We start with a nanobody of 116 residues, modeled against signal peptidase I from Halomonas.

Here is the target, possibly a single domain of the protein: MNRVTAFLKARKAFFVKAVLALAVMTSGGSYLIDRFTFGADTARNRCLADYRTFLVDHHEHDVARDDLVAFHAQGIEPIFENGTLIAKYVRGVPGDVVEITQDHDVVINGKVIESGLSYAYGVNLDPQDLIGRMVIPEGEFWVMGDTDHSFDSRYWGTITHEQISGKAHGLF

And here is the starting binder: QVQLQESGGGLVQAGGSLRLSCVASGRNLIVSRMVWFRQAPGKERKFVAAIAVGGTSYAESVKGRFTISRDNAKNTVHLQMNSLKPEDTAVYYCHSKLPLQEEEYWGKGTQVTVSS

Every complex is a computer model, and every binding outcome is predicted from those models rather than measured. Numbering is sequential along each chain, with no antibody scheme.

In the binder's CDR1, V31 sits against target L125, F151, Y155 and W156. CDR2 lies along target Q74 to I76, while framework R70 and N72 hydrogen-bond to the backbone nearby. CDR3 sets L100 against the target's strands. Each step mutates the incumbent, the best binder so far.

## Step 1: P99Q

Binder P99, in CDR3, rests on target W156 and G157. Changing it to glutamine leaves predicted binding about the same, so proline stays. Glutamine keeps those contacts, leans on target Y155 and hydrogen-bonds to its backbone. Perhaps that gain only offsets the loss of proline's rigidity.

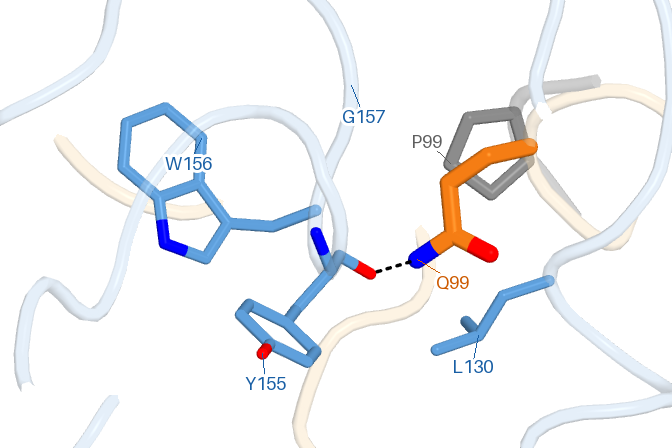
P99Q beside target Y155, W156 and G157, with the old side chain gray, the new one orange and target residues blue. Only one of the repeated predictions is pictured each time, with dashes for its possible hydrogen bonds; the text follows the consensus of the predictions, so the two can differ.

## Step 2: N28S

In CDR1, N28 hydrogen-bonds to the backbone of target V123. With serine there, computed binding holds level, and the mutation is dropped. Serine makes the same bond and touches target N124, while binder R27 settles against target L125. Either small polar side chain seems to serve.

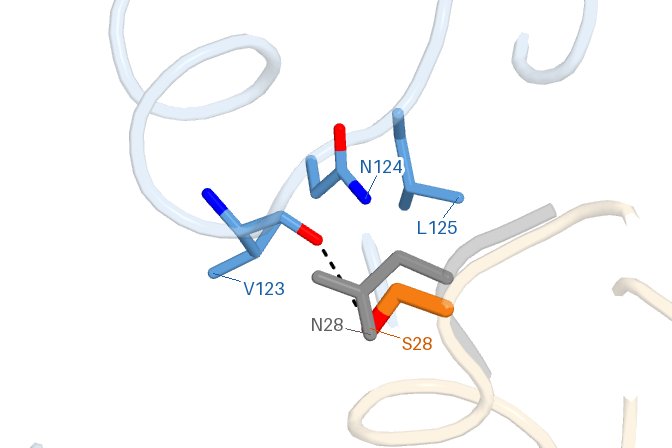
N28S beside target V123, N124 and L125.

## Step 3: L100F

Binder L100 nestles among target I100, G132, R133, M134 and W142, pairing its backbone with that of R133. Phenylalanine in its place is predicted to weaken binding, so leucine remains. The ring reaches the same residues, but the backbone bond disappears, and binder Q101 loses its packing against target D129 and its bond to I131. The larger, flatter side chain may fit this site poorly.

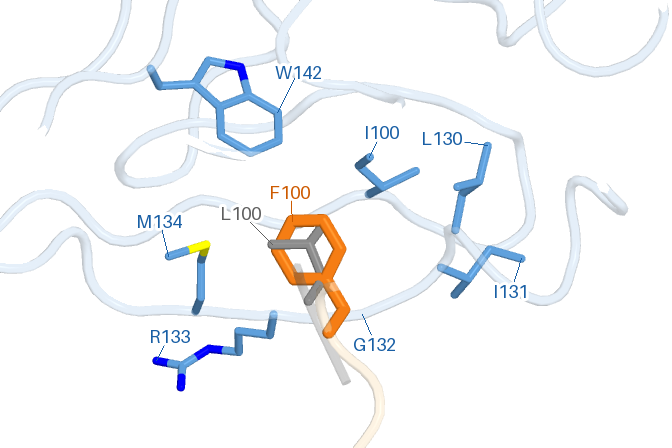
L100F among target I100, R133, M134 and W142.

## Step 4: V31I, G55L, L98K, L100F

Now L100F comes with V31I, G55L and L98K. Binder V31 occupies the aromatic patch around target W156, G55 grazes target Q74 and Q163, L98 rests on target D129, and L100 lies against the strands.

The variant comes out far behind in the prediction and is discarded. The model cannot place it reliably, leaving no new contacts to read. Crowding at 31 and 100 is plausible, but we cannot separate the mutations.

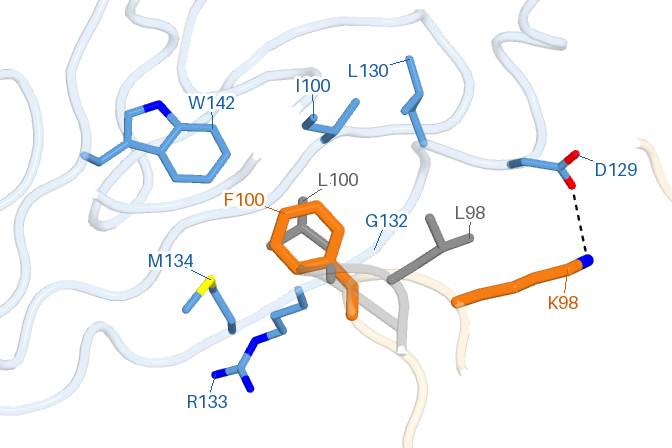
L100F and L98K, with target D129, R133, M134 and W142.

## Step 5: R27Y, I51P, G54A, G55R

R27Y changes a residue that only brushes target D129. In CDR2, I51P replaces a side chain lying on target Q74 and G75, G54A alters a glycine whose backbone bonds to target Q163, and G55R alters its lightly engaged neighbor.

Computed binding goes down, and the incumbent stands. P51 has no lasting contact, A54 touches target Q163 without the bond, and Y27 and R55 only skim the surface. Binder I30 gains target F151, but V31 loses both F151 and W156. The changes may together unseat the binder from the aromatic patch.

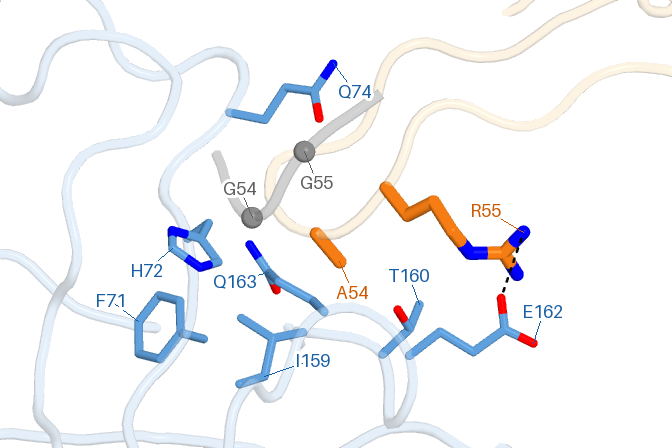
G54A and G55R near target Q74, E162 and Q163.

## Step 6: I30M, V53I

Binder I30, against target I79, becomes methionine, and V53, against target I76 and W156, becomes isoleucine. Expected affinity is essentially unchanged, and the pair is set aside. Both keep their partners, as suits conservative hydrophobic swaps, and the I53 backbone adds a hydrogen bond to target Q163 without evident benefit.

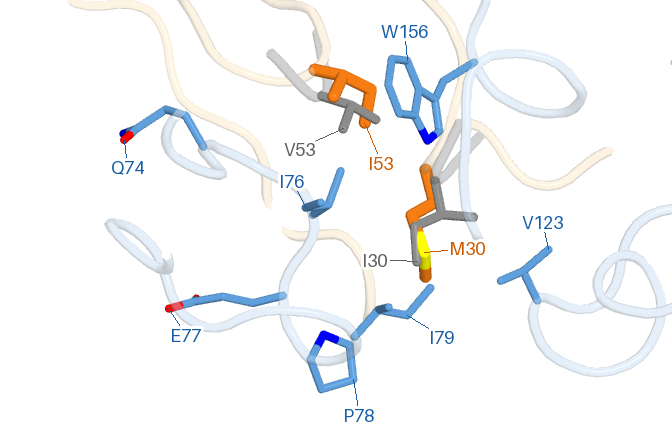
V53I and I30M with target I76, I79 and W156.

## Step 7: N28T, V53I, G54Q, Q101K

Here V53I, at target I76 and W156, joins N28T, G54Q and Q101K. Beforehand, binder N28 bonds to target V123, and G54 to target Q163. Binder Q101 lies on target D129 and bonds to the backbone of Q128, D129 and I131.

The combination is predicted to strengthen binding and becomes the incumbent. T28 packs against target V123 and L125, while I53 keeps its hydrophobic partners and bonds through its backbone to target Q163. Q54 reaches the backbone of target T158 and lies along T160 and Q163. K101 keeps glutamine's contacts except the bond to target D129. Filling the space beside the old glycine may help, though no mutation is isolated.

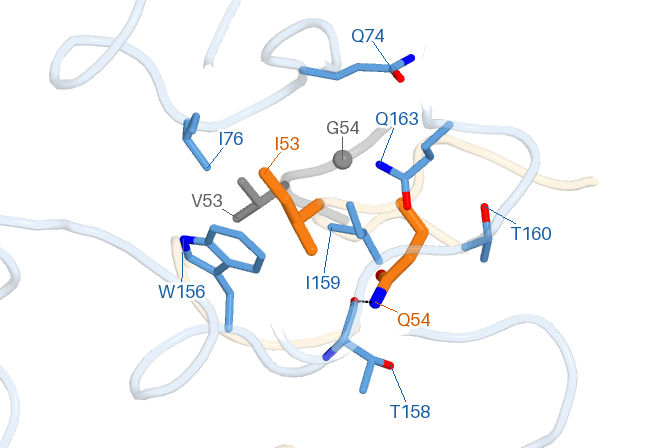
V53I and G54Q with target I76, W156, T158, T160 and Q163.

## Step 8: I53P

Proline replaces the new I53, which touches target I76 and W156 and bonds to Q163. This comes out behind in the prediction, so we keep isoleucine. Proline retains the packing and gains a backbone bond to target Q74, and binder Q54 picks up target I159. But the Q163 bond is gone, possibly because proline has no backbone NH to donate and constrains the loop.

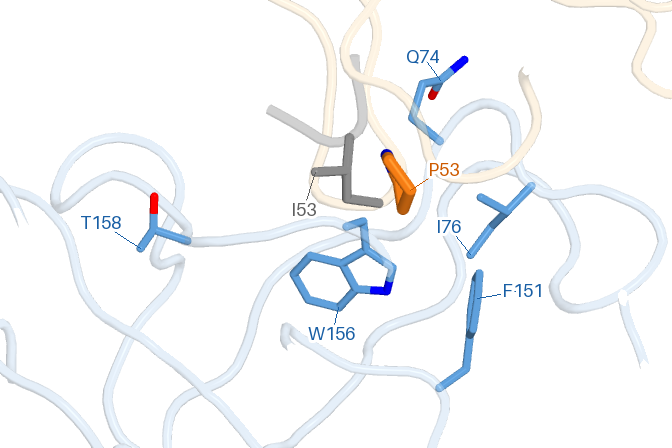
I53P beside target Q74, I76 and W156.

## Step 9: I30M

Binder I30 now touches target I76 and I79, and this time it alone becomes methionine. The mutation is expected to enhance affinity and is carried forward. M30 holds both contacts and extends to target F151, probably helped by its longer, flexible chain. It lacks that contact in step 6, so its value may depend on the surrounding residues.

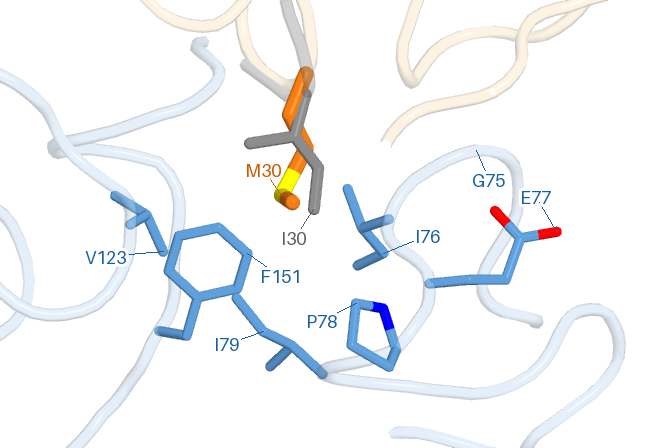
I30M with target I76, I79 and F151.

## Step 10: V31T, P99G

Threonine replaces V31, which sits on target L125, F151, Y155 and W156, and glycine replaces P99, on target W156 and G157. Computed binding drops sharply, and neither is kept. No dependable pose emerges. A hydroxyl in a hydrophobic patch and a floppier CDR3 could each be costly, but that is inference from chemistry alone.

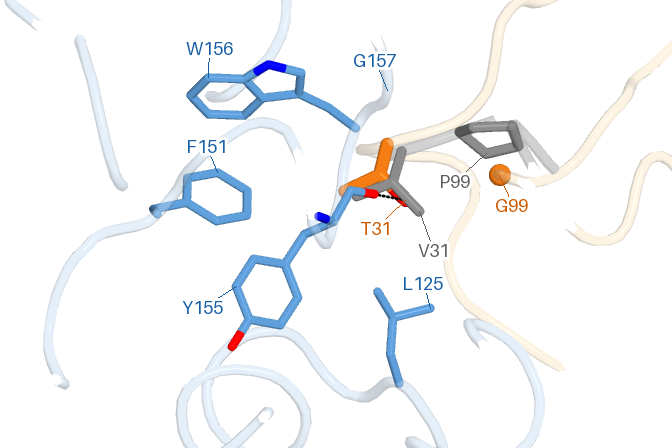
V31T and P99G with target L125, F151, Y155, W156 and G157.

## Step 11: A52D, E104D

Aspartate replaces A52 in CDR2 and E104 in CDR3, neither of which touches the target consistently. The pair comes out ahead in the prediction, giving us a new incumbent.

Neither aspartate makes steady contact either. Binder Q54, however, gains hydrogen bonds to target Q74, E140 and T158, while K101 loses its bond to target I131. An indirect adjustment of CDR2 is possible, though the contacts do not say which mutation matters.

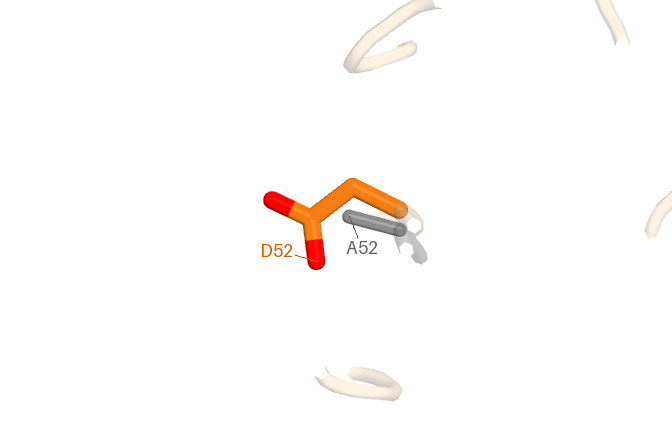
A52D, with no target residue close enough to be drawn.

## Step 12: E103D

Binder E103 also lacks a stable partner on the target. Shortening it to aspartate makes no real difference to predicted binding, and glutamate stays. D103 remains unengaged and carries the same charge, which probably explains the tie.

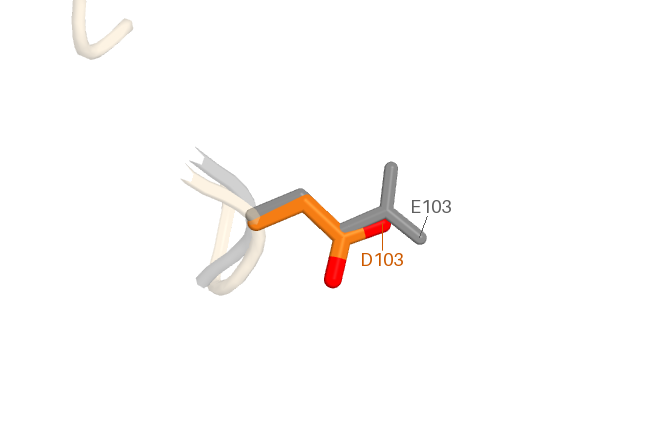
E103D, with no target residue near enough to appear.

## Step 13: R27W, Q54L

Tryptophan replaces R27, which now rests on target L125. Leucine replaces Q54, which bonds to target Q74, E140 and T158 and lies against T160 and Q163.

Together they are expected to reduce affinity greatly, and the incumbent holds. W27 only grazes the target. L54 finds packing on target F71, I159 and Q163 but makes none of glutamine's bonds. Elsewhere, binder M30 loses target F151, I53 exchanges its bond to target Q163 for backbone pairing with Q74, and K101 regains target I131. Losing the polar network is a likely cause, although R27W may contribute.

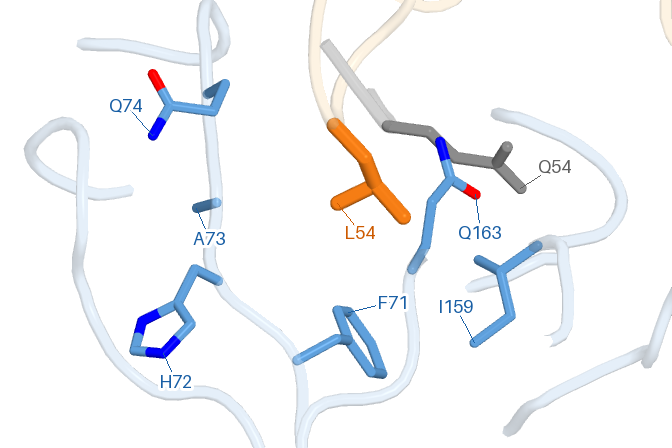
Q54L near target F71, I159 and Q163, with the old binder laid onto the new pose.

## Step 14: V31I, I53V, L98F, P99R

V31I enlarges the residue on the aromatic patch, and I53V trims the one on target I76 and W156. L98F changes the contact with target D129, and P99R the contact with target W156 and G157.

The set is predicted to weaken binding and is left behind. I31 loses target F151, V53 loses target I76 and its bond to Q74, and F98 stays on target D129. R99 forms a salt bridge with target E140 and bonds to T158, but leaves W156. The new polar contacts apparently cannot repay the lost hydrophobic packing.

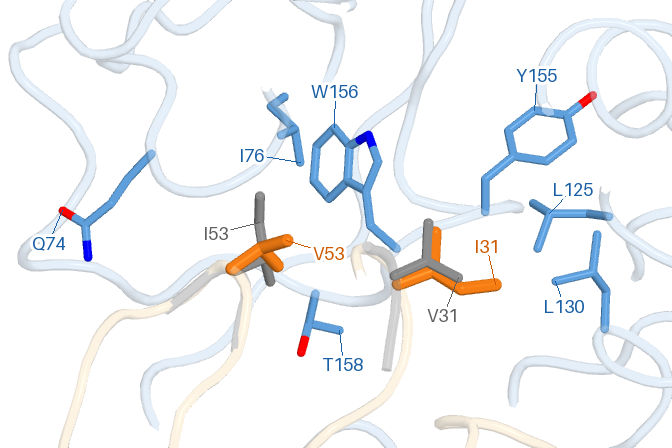
I53V and V31I with target I76, L125, Y155 and W156.

## Step 15: L100F

L100F returns on the present incumbent, where leucine still contacts target I100, G132, R133, M134 and W142. Computed binding goes down, and leucine is retained. This time the ring loses contact with target R133. The details differ from step 3, but both suggest that leucine's shape fits better.

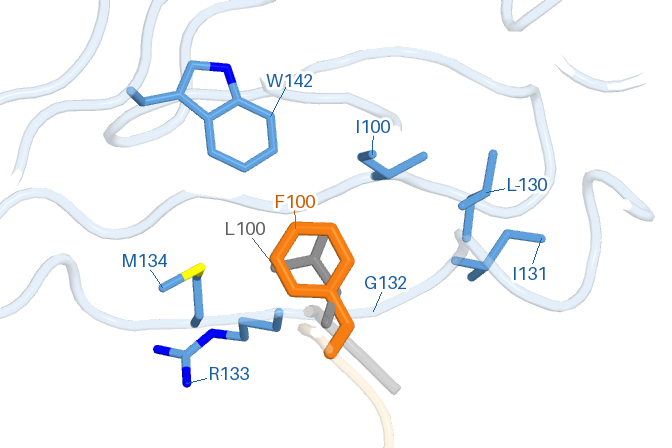
L100F beside target I100, G132, R133, M134 and W142.

## Step 16: I53N, L100S

Asparagine replaces I53, which lies on target I76 and W156, and serine replaces L100, at the site around target M134 and W142. The variant falls far behind in the prediction and is rejected. Its placement is too uncertain to give contacts. Putting polar side chains at both hydrophobic sites presumably removes important packing, in shares we cannot tell.

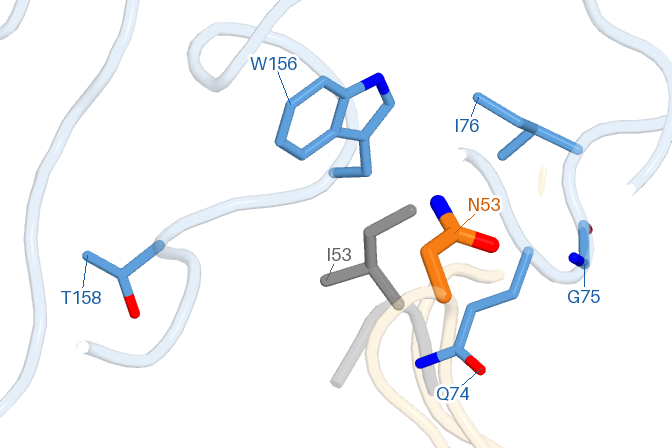
I53N near target Q74, I76 and W156, with the variant laid onto the earlier design's pose.

## What this target wants

The best design is the incumbent from step 11, carrying N28T, I30M, A52D, V53I, G54Q, Q101K and E104D. It is predicted to bind far better than the start, and its interface is modeled with confidence.

Its sequence is: QVQLQESGGGLVQAGGSLRLSCVASGRTLMVSRMVWFRQAPGKERKFVAAIDIQGTSYAESVKGRFTISRDNAKNTVHLQMNSLKPEDTAVYYCHSKLPLKEEDYWGKGTQVTVSS

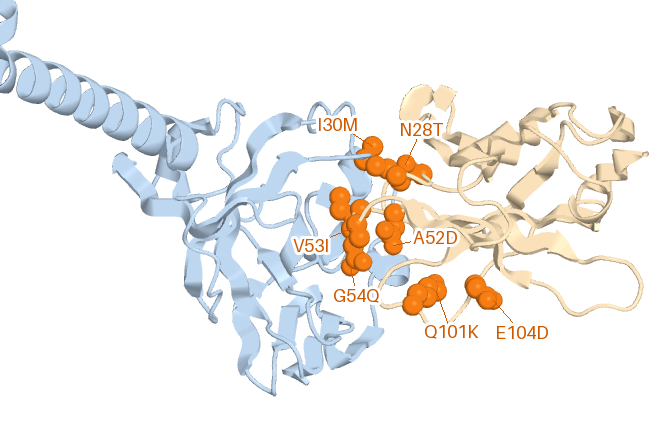
The final complex, with the target pale blue, the binder pale orange and side chains that differ from the start as orange spheres.

The predictions favor nonaromatic hydrophobic side chains of well-matched size. Binder M30, V31 and I53 cover the surface formed by target I76, I79, L125, F151, Y155 and W156, while L100 fits the site around target M134 and W142. At binder position 99, proline and glutamine both preserve contact with target W156 and fare alike.

Around that core, the predictions favor hydrogen bonding, with binder Q54 reaching target E140 and T158, and framework R70 and N72, never varied, holding the backbone around target G75. Binder D52 and D104 help as a pair, apparently indirectly, while positions 28 and 103 tolerate conservative swaps.

The clearest things to avoid are phenylalanine at binder position 100 and proline at 53, each unfavorable alone. With less certainty, because the mutations come in groups, the predictions also favor keeping valine at 31, keeping polar side chains out of 53 and 100, avoiding glycine at 99, and preserving a side chain at 54 that can hydrogen-bond.